Antibody Fv design against a PilZ domain-containing protein from Pseudomonadota

Target sequence: MVEKRAHQRVHPATGSEVSNVMTEKNIGRVVDISQNGFLLSSRESVKPGMILQLSLRLKELAPKTIELGAECIWSDHQDSGLTFAGFQIIDIGKIDEQLLTTVVQQLAVD

Starting Fv, numbered sequentially along each chain: VH: EVQLVESGGGLVQPGGSLRLSCAASGFDRSNSYSHWVRQAPGKGLEWVAATDLFTGDTTYADSVKGRFTISADTSKNTAYLQMNSLRAEDTAVYYCARSDVRYRFSLAYWGQGTLVTVSS VL: DIQMTQSPSSLSASVGDRVTITCRASQSSRFGLAWYQQKPGKAPKLLIYSGDSLASGVPSRFSGSRSGTDFTLTISSLQPEDFATYYCQQFRRQKTFGQGTKVEIK

In silico complex, binder last:
């Protein structure tokens, strides 16, 4: 029997932005996203254990943004200077959760 | 229990410099941003600066940009505010505060403040 | 920059009264608004975050609401320990506070 309880990961259009809400600094782009997390590509130093308040700007939702709190669970620094970082969503408001659900459903296959 | 203790306040002449410290204890990982807020005698609250404790990124109120520098030493659980080119209008009680991602868009924890007096 | 216009600047009330304090933001912001209580000689204390969410340990007589750029703090039945100055704060860029509302004993 195949277990299907994991949240489906979808790939937003290129050109997404992830910003630190407190500093308004753009820290990278969303590579993929699900109901409970996302993958960041960044040129910033992003390390496991970082907990950030983030604003996600996805082209599918423009001009709206998704505001959330997330923790970096793992990161992988490439020789090119690019860092990939996996984030778990640890806090999200009701409106932002609805926006996230909308974009995940909209981009999902099937 | 989270505690924040400010120090380094005092009397300084206009044009002078002062460095404030904020020692934190009881910090957990949900406390990712340190702030300074000031309150002039008999006046309201004014946000001054913030730093992301994980990235070191900073932001400043327009009134202090270029004169003040916020920083942190996470190994000592201490945030700092370096204040240069001080003016009489910088006279205030300076509070250290921390935001918490679980209390979105708020200053969840506060110290008791340290007084800075800029007077000739 | 988002300016916060807080009203009234002061009010007098009796124990048991319903008290309403208003902040108006000069521009719309998704970041919500925080409310703080400050007693003389003490640091501010967080009451409400994100416009309407009650911080841990804050009595349920405190509530926050939002209509567009108008934010309201309500104390449903004022208690002796509620006589204080109240501030709102917005978190876009300059993280600006309102000027404060002093709630005094009538």
């Amino acid at each position: 029997m195949v277990e299907k309880r994991a949240h489906q990961r979808v790939h937003p259009a290129t050109g997404s932005e992830v910003s630190n809400v407190m500093t308004e600094k753009n820290i990278g782009r969303v590579v993929d996203i699900s109901q409970n997390g996302f993958l960041l590509s960044s040129r910033e130093s992003v390390k496991p254990g970082m907990i950030l308040q983030l604003s996600l700007r996805l082209k599918e939702l423009a001009p709206k943004t998704i505001e959330l709190g997330a923790e970096c669970i793992w990161s992988d620094h490439q020789d090119s200077g690019l860092t990939f970082a996996g984030f778990q969503i640890i806090d999200i408001g009701k409106i932002d959760e609805q926006l996230l659900t909308t974009v995940v459903q909209q981009l999902a296959v099937d | 229990e989270v505690q924040l203790v400010e120090s380094g306040g005092g009397l300084v002449q206009p044009g002078g410099s002062l460095r404030l410290s904020c020692a934190a204890s009881g910090f957990d990982r949900s406390n990712s941003y340190s702030h300074w807020v000031r309150q002039a005698p008999g006046k309201g609250l004014e946000w001054v600066a913030a730093t992301d404790l994980f990235t070191g990124d900073t932001t400043y109120a327009d009134s202090v940009k270029g004169r003040f520098t916020i920083s942190a030493d996470t190994s000592k659980n201490t945030a700092y505010l370096q204040m240069n080119s001080l003016r009489a209008e910088d006279t205030a009680v300076y509070y250290c505060a921390r935001s918490d991602v679980r209390y979105r868009f708020s200053l969840a924890y506060w110290g008791q403040g340290t007084l800075v007096t800029v007077s000739s | 920059d988002i300016q916060m216009t807080q009203s009234p600047s002061s009010l007098s009330a009796s124990v048991g009264d319903r008290v309403t304090i208003t902040c108006r933001a000069s521009q719309s912001s998704r970041f919500g608004l925080a409310w703080y209580q400050q007693k003389p000689g003490k640091a501010p204390k967080l009451l409400i975050y994100s416009g309407d969410s009650l911080a841990s340990g804050v009595p349920s007589r405190f509530s926050g609401s939002r209509s567009g750029t108008d934010f309201t703090l309500t104390i449903s039945s004022l208690q002796p320990e509620d006589f204080a100055t109240y501030y709102c704060q917005q978190f876009r860029r300059q993280k600006t506070f309102g000027q404060g509302t002093k709630v005094e004993i009538k």

The structures and binding effects described here, however plausible, were computed rather than measured.

Round 1. With heavy-chain S30P and D52N and light-chain R30G and R92N, the predicted grip on the target was looser than before. Neither this variant nor the starting design settled into a reliable pose, so contacts could not explain the difference. The starting design remained the incumbent, the best design so far.

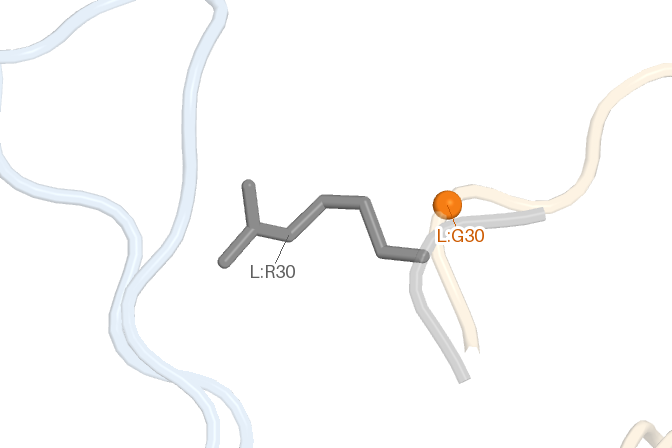
Light-chain R30G, with the old binder laid onto the new pose, the old side chain gray and the new one orange; target residues, blue in these close-ups, are too distant to be drawn here. Here and below, any dashes link polar atoms that lie close in one sampled model; a bond that most other predictions lack is treated as absent in the text.

Round 2. For heavy-chain S32P and D52N, predicted binding was lower. The model again found no dependable placement on the target, leaving no contacts to interpret. Both edits were dropped.

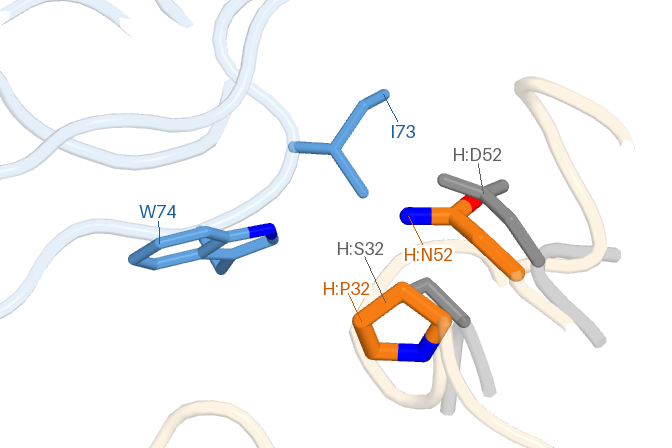
Heavy-chain D52N and S32P with target I73 and W74, the old binder laid onto the new pose.

Round 3. According to the structural model, heavy-chain F105Q increased binding. The Fv now took up a defined pose, with the new glutamine in CDR-H3 resting against target V21. With no reliable earlier pose for comparison, the reason for the gain was unclear. This variant became the incumbent.

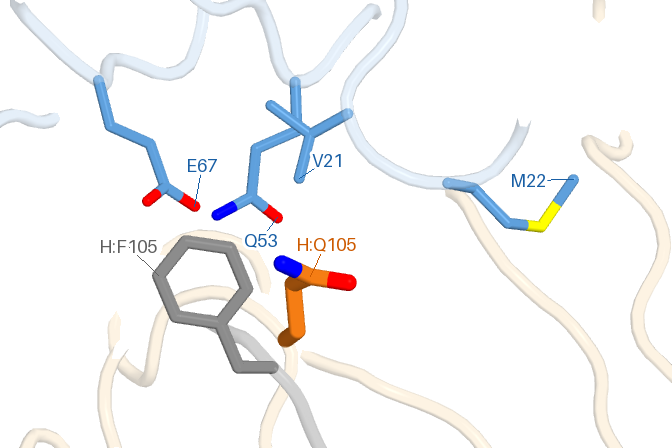
Heavy-chain F105Q with target V21, M22, Q53 and E67.

Round 4. Applied to the incumbent, heavy-chain Y103K and Q105F favored predicted binding. The pose shifted, and the restored phenylalanine lay against target Q53 and E67 as well as V21. Heavy-chain R29 and S32 gained hydrogen bonds to the target backbone at G49 and I51, while heavy-chain R104 lost a salt bridge to target D96.

Both edits were kept, leaving Y103K as the only difference from the start. It therefore seemed to help, although indirectly, since neither tyrosine nor lysine there made steady contact with the target.

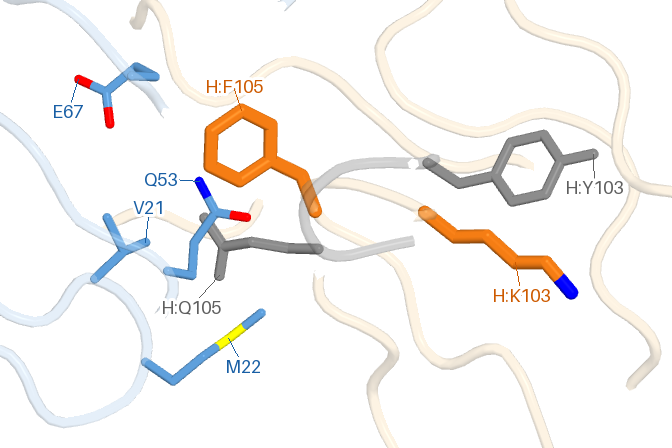
Heavy-chain Q105F and Y103K with target V21, M22, Q53 and E67.

Round 5. According to the prediction, light-chain R92S and Q94Y made the binder much worse at holding the target. In CDR-L3, position 92 only grazed target E24 before and after, and position 94 had no lasting contact, so the edited sites explained little. Elsewhere, heavy-chain R102 lost its packing and backbone hydrogen bond with target I90. The incumbent stayed.

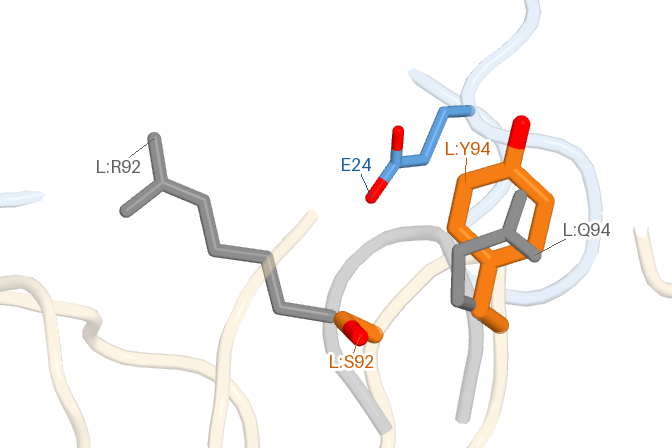
Light-chain R92S and Q94Y with target E24.

Round 6. In the heavy-chain S30Y and D52N variant, the modelled interaction was greatly weakened. Previously, S30 in CDR-H1 had brushed target I51, and D52 in CDR-H2 had hydrogen-bonded to target N20. The variant had no reliable pose at all, and neither edit could be singled out as the cause. Both were discarded.

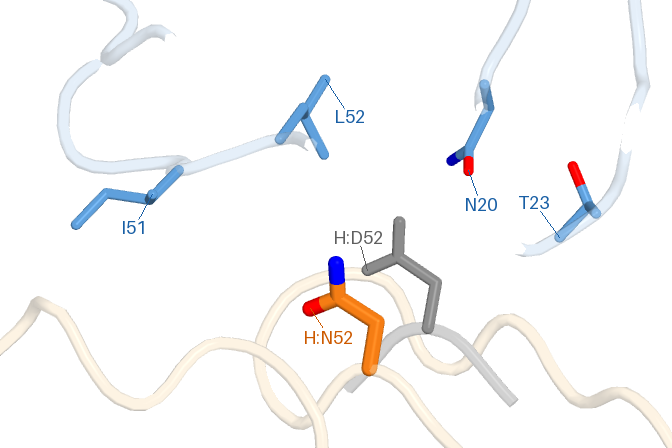
Heavy-chain D52N with target N20, T23, I51 and L52.

Round 7. The heavy-chain S32V and R104L variant's predicted grip was looser than the incumbent's. Both new side chains packed against target I51, but valine lacked the serine's hydrogen bond to that residue's backbone. Leucine gave up the salt bridge to target D91, bonding to it through the main chain instead. As the pose shifted, heavy-chain Y33 and D52 also lost their hydrogen bonds to target N20. The added hydrophobic contact apparently did not repay these losses, and the incumbent stayed.

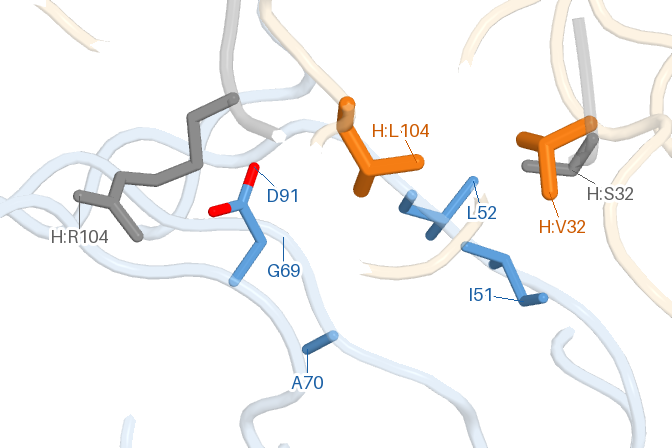
Heavy-chain R104L and S32V with target I51, L52, G69, A70 and D91, the old binder laid onto the new pose.

Round 8. For heavy-chain Y33F, D52N and R104S, computed binding was higher. Without its hydroxyl, position 33 in CDR-H1 stopped hydrogen-bonding to target N20 and Q53 but stayed against the hydrophobic target M22. Position 52 switched from target N20 to the backbone of I51, where an asparagine amide can donate a hydrogen bond as aspartate cannot. Position 104 traded its salt bridge with target D91 for a main-chain hydrogen bond.

In the shifted pose, heavy-chain D57 took over the bond to target N20, and light-chain R92 paired with target E67. All three edits were carried forward, with the credit undivided.

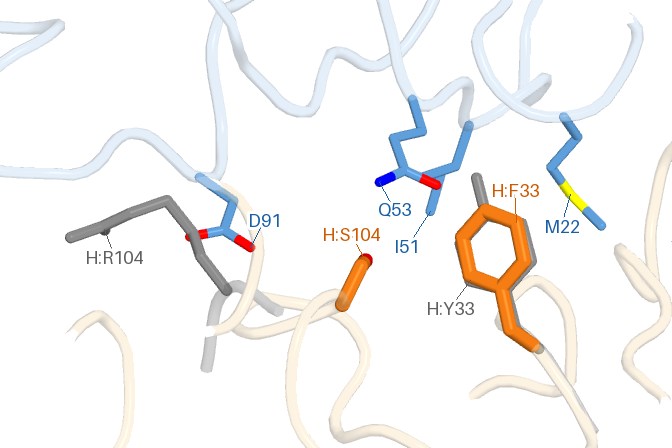
Heavy-chain Y33F and R104S with target M22, I51, Q53 and D91.

Round 9. According to the structural model, heavy-chain N31S and F105L sharply decreased binding. The shorter serine in CDR-H1 lost the asparagine's contact with target I51. Phenylalanine had spanned target Q53, L68 and G69, whereas leucine reached only Q53. Either loss of packing could have mattered, and neither edit was kept.

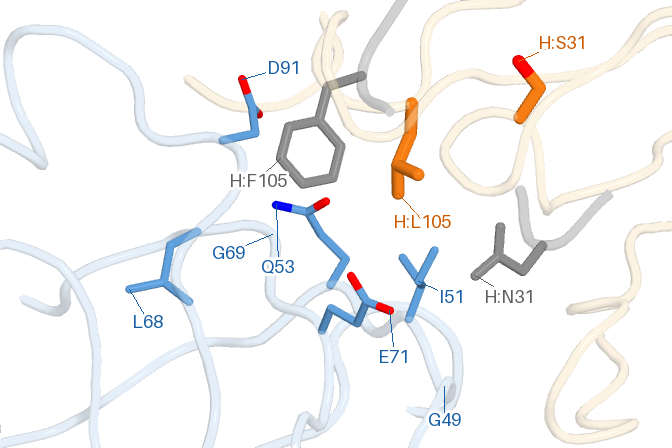
Heavy-chain F105L and N31S with target G49, I51, Q53, L68, G69, E71 and D91.

Round 10. Applied to the incumbent, heavy-chain F33L and V101M disfavored predicted binding. Leucine still met target M22, and methionine in CDR-H3 packed against target I51, which valine had only skimmed. These contacts did not explain the decline, although heavy-chain R29 also lost a salt bridge to target E71. The incumbent was unchanged.

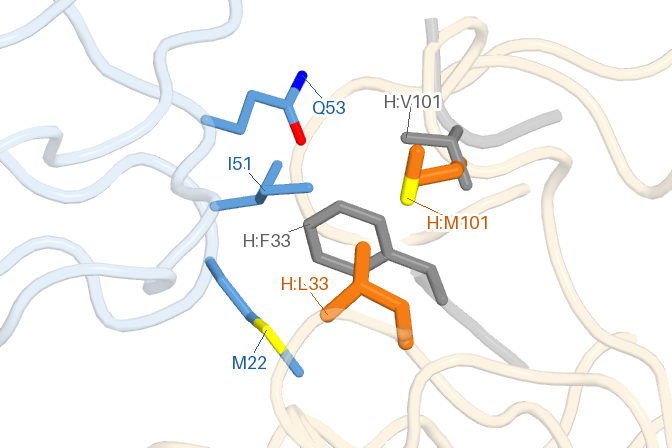
Heavy-chain F33L and V101M with target M22, I51 and Q53.

Round 11. According to the prediction, heavy-chain F105M made the binder worse at holding the target. Like leucine, methionine kept target Q53 but missed L68 and G69, and light-chain R93 lost its salt bridge to target E24. Glycine leaves a strand's backbone exposed, and in this pose a flat ring probably covered that surface better than an aliphatic chain could. Phenylalanine was retained.

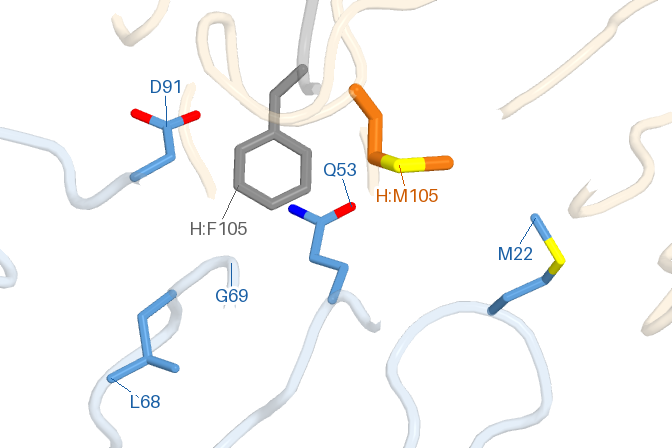
Heavy-chain F105M with target M22, Q53, L68, G69 and D91.

Round 12. In the heavy-chain S104R variant, the predicted interaction was weakened. Arginine kept the main-chain hydrogen bond to target D91 and added packing and a salt bridge there, but heavy-chain T55 came away from target M50. Desolvating and ordering a long charged side chain may have cost more than the ion pair returned. Serine stayed.

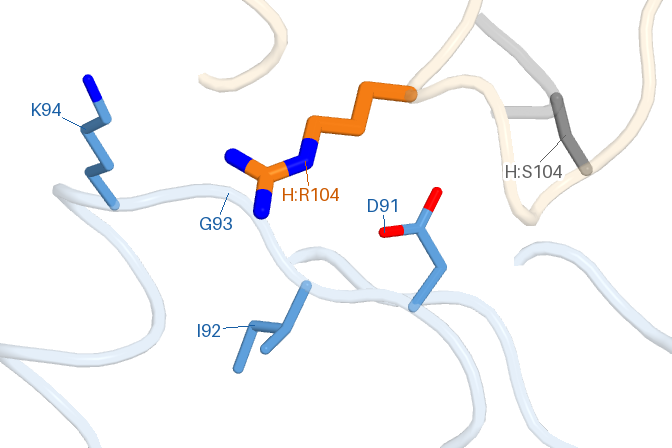
Heavy-chain S104R with target D91, I92, G93 and K94, the old binder laid onto the new pose.

Round 13. The heavy-chain F54I and light-chain R30S variant's predicted grip was much tighter than before. In CDR-H2, phenylalanine had lain against target G49 and M50, while isoleucine met target I51, a good match of branched hydrophobic side chains. In CDR-L1, arginine had contacted target T65 and I95 and formed a salt bridge with D96, and serine simply hydrogen-bonded to D96. Smaller side chains may have let the surfaces fit more comfortably, but the edits were not tested separately. Both entered the incumbent.

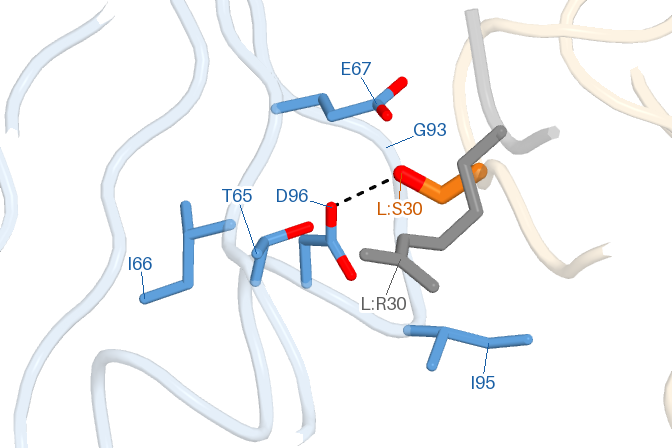
Light-chain R30S with target T65, I66, E67, G93, I95 and D96.

Round 14. For heavy-chain T55F and light-chain D52S, predicted binding was far lower. The phenylalanine in CDR-H2 added target L52 to the threonine's contact with M50, but neighboring heavy-chain I54 lost target I51. In CDR-L2, serine could not maintain the aspartate's salt bridge to target K94. Crowding, the lost charge pair or both may have been responsible, and the edits were dropped.

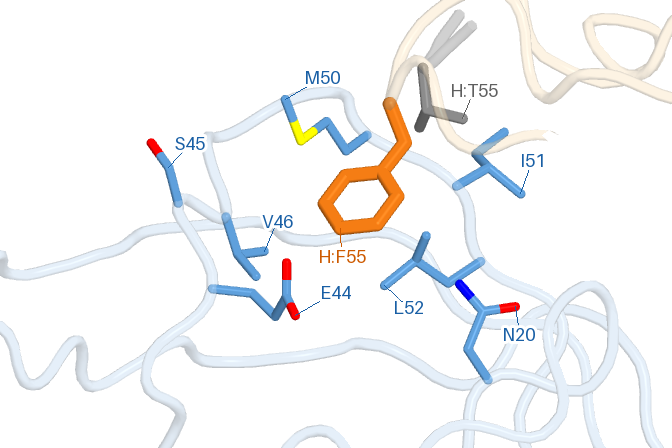
Heavy-chain T55F with target N20, E44, S45, V46, M50, I51 and L52.

Round 15. According to the structural model, heavy-chain S32P and light-chain A55Q, R92S and K95Y increased binding. Proline packed against target I51, where the serine no longer had steady contact, and heavy-chain F33 now reached I51 too. Light-chain Y95 in CDR-L3 hydrogen-bonded to target Q53, which lysine had scarcely touched. Light-chain S92 replaced a salt bridge to target E67 with a hydrogen bond, and light-chain position 55 stayed off the interface.

All four edits were kept. S32P and R92S had each appeared in a losing variant, so their value depended on context or was masked by the accompanying edits.

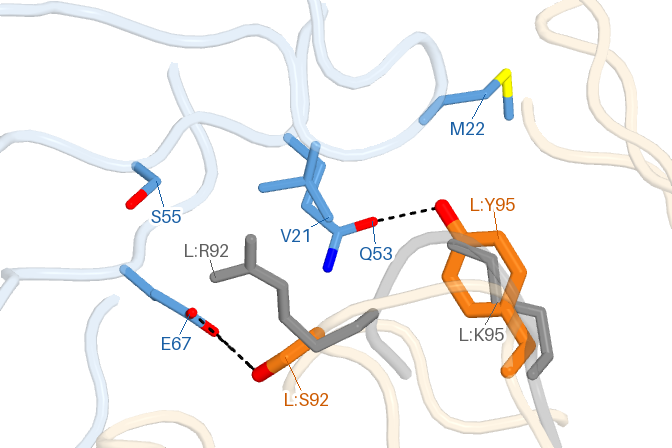
Light-chain R92S and K95Y with target V21, M22, Q53, S55 and E67.

Round 16. Applied to the incumbent, heavy-chain T55F and light-chain R93E strongly disfavored predicted binding. Phenylalanine again touched target M50 and L52. In CDR-L3, glutamate replaced the salt bridge to target E24 with two negative charges close together. Repulsion was a likely contributor, though T55F had now featured in two large declines and could share the blame. The incumbent stayed.

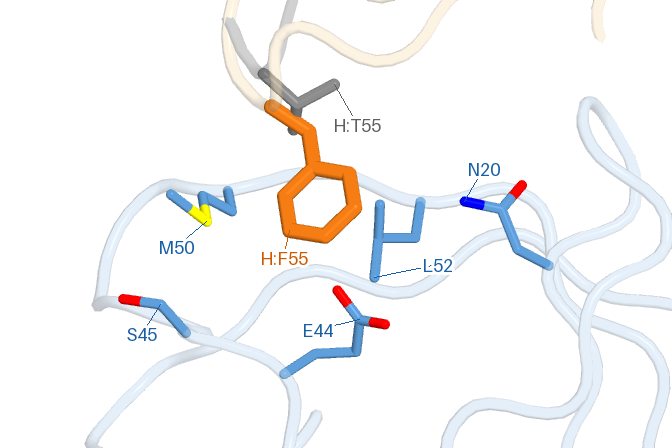
Heavy-chain T55F with target N20, E44, S45, M50 and L52.

Round 17. According to the prediction, heavy-chain F105L made the binder much worse at holding the target. Leucine again kept target Q53 and lost G69. Other heavy-chain contacts went too: F33 left target I51, I54 left target M50, and S104 lost its main-chain bond to target D91. Tested alone, the edit suggested that the ring helped seat the surrounding loops. It was not adopted.

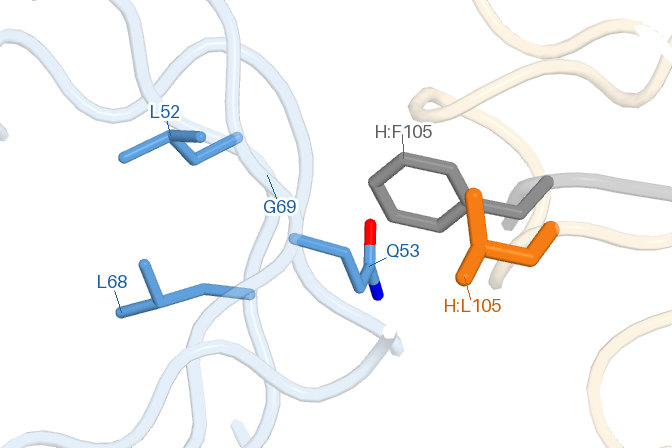
Heavy-chain F105L with target L52, Q53, L68 and G69.

The best design overall was the round 15 variant, with a confidently modelled interface and far better predicted binding than the start. It carried heavy-chain S32P, Y33F, D52N, F54I, Y103K and R104S, and light-chain R30S, A55Q, R92S and K95Y.

Final Fv: VH: EVQLVESGGGLVQPGGSLRLSCAASGFDRSNPFSHWVRQAPGKGLEWVAATNLITGDTTYADSVKGRFTISADTSKNTAYLQMNSLRAEDTAVYYCARSDVRKSFSLAYWGQGTLVTVSS VL: DIQMTQSPSSLSASVGDRVTITCRASQSSSFGLAWYQQKPGKAPKLLIYSGDSLQSGVPSRFSGSRSGTDFTLTISSLQPEDFATYYCQQFSRQYTFGQGTKVEIK

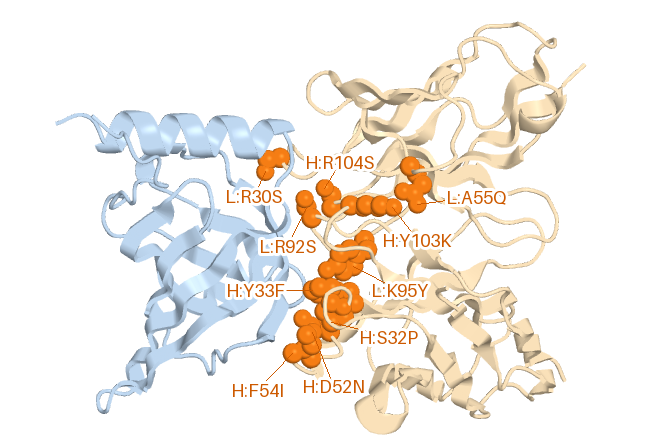
The whole final complex, with the target pale blue, the binder pale orange and side chains that differ from the start shown as orange spheres.

The predictions favored a heavy chain that covered the target's hydrophobic M22, M50 and I51 with compact or aromatic side chains: P32, F33, I54 and T55. Alongside these, heavy-chain N52 bonded to the backbone of target I51, and heavy-chain D57 to target N20. Once this pose was established, the clearest preferences were in CDR-H3: a phenylalanine ring at 105 over target Q53 and G69, and a small serine at 104 beside target D91.

On the light chain, the predictions favored polar partners, though the evidence came from combined edits. S30, S92 and Y95 hydrogen-bonded to target D96, E67 and Q53, respectively. Acidic light-chain D52 paired with target K94, and basic light-chain R93 with target E24.

The predictions argued against leucine or methionine at heavy-chain 105 and arginine at heavy-chain 104. Less certainly, they disfavored a bulky ring at heavy-chain 55, removing the acid facing target K94, and placing an acid next to target E24. Not every target carboxylate needed an opposing charge: the best design met D91, D96 and E67 with serines where arginines had once formed salt bridges.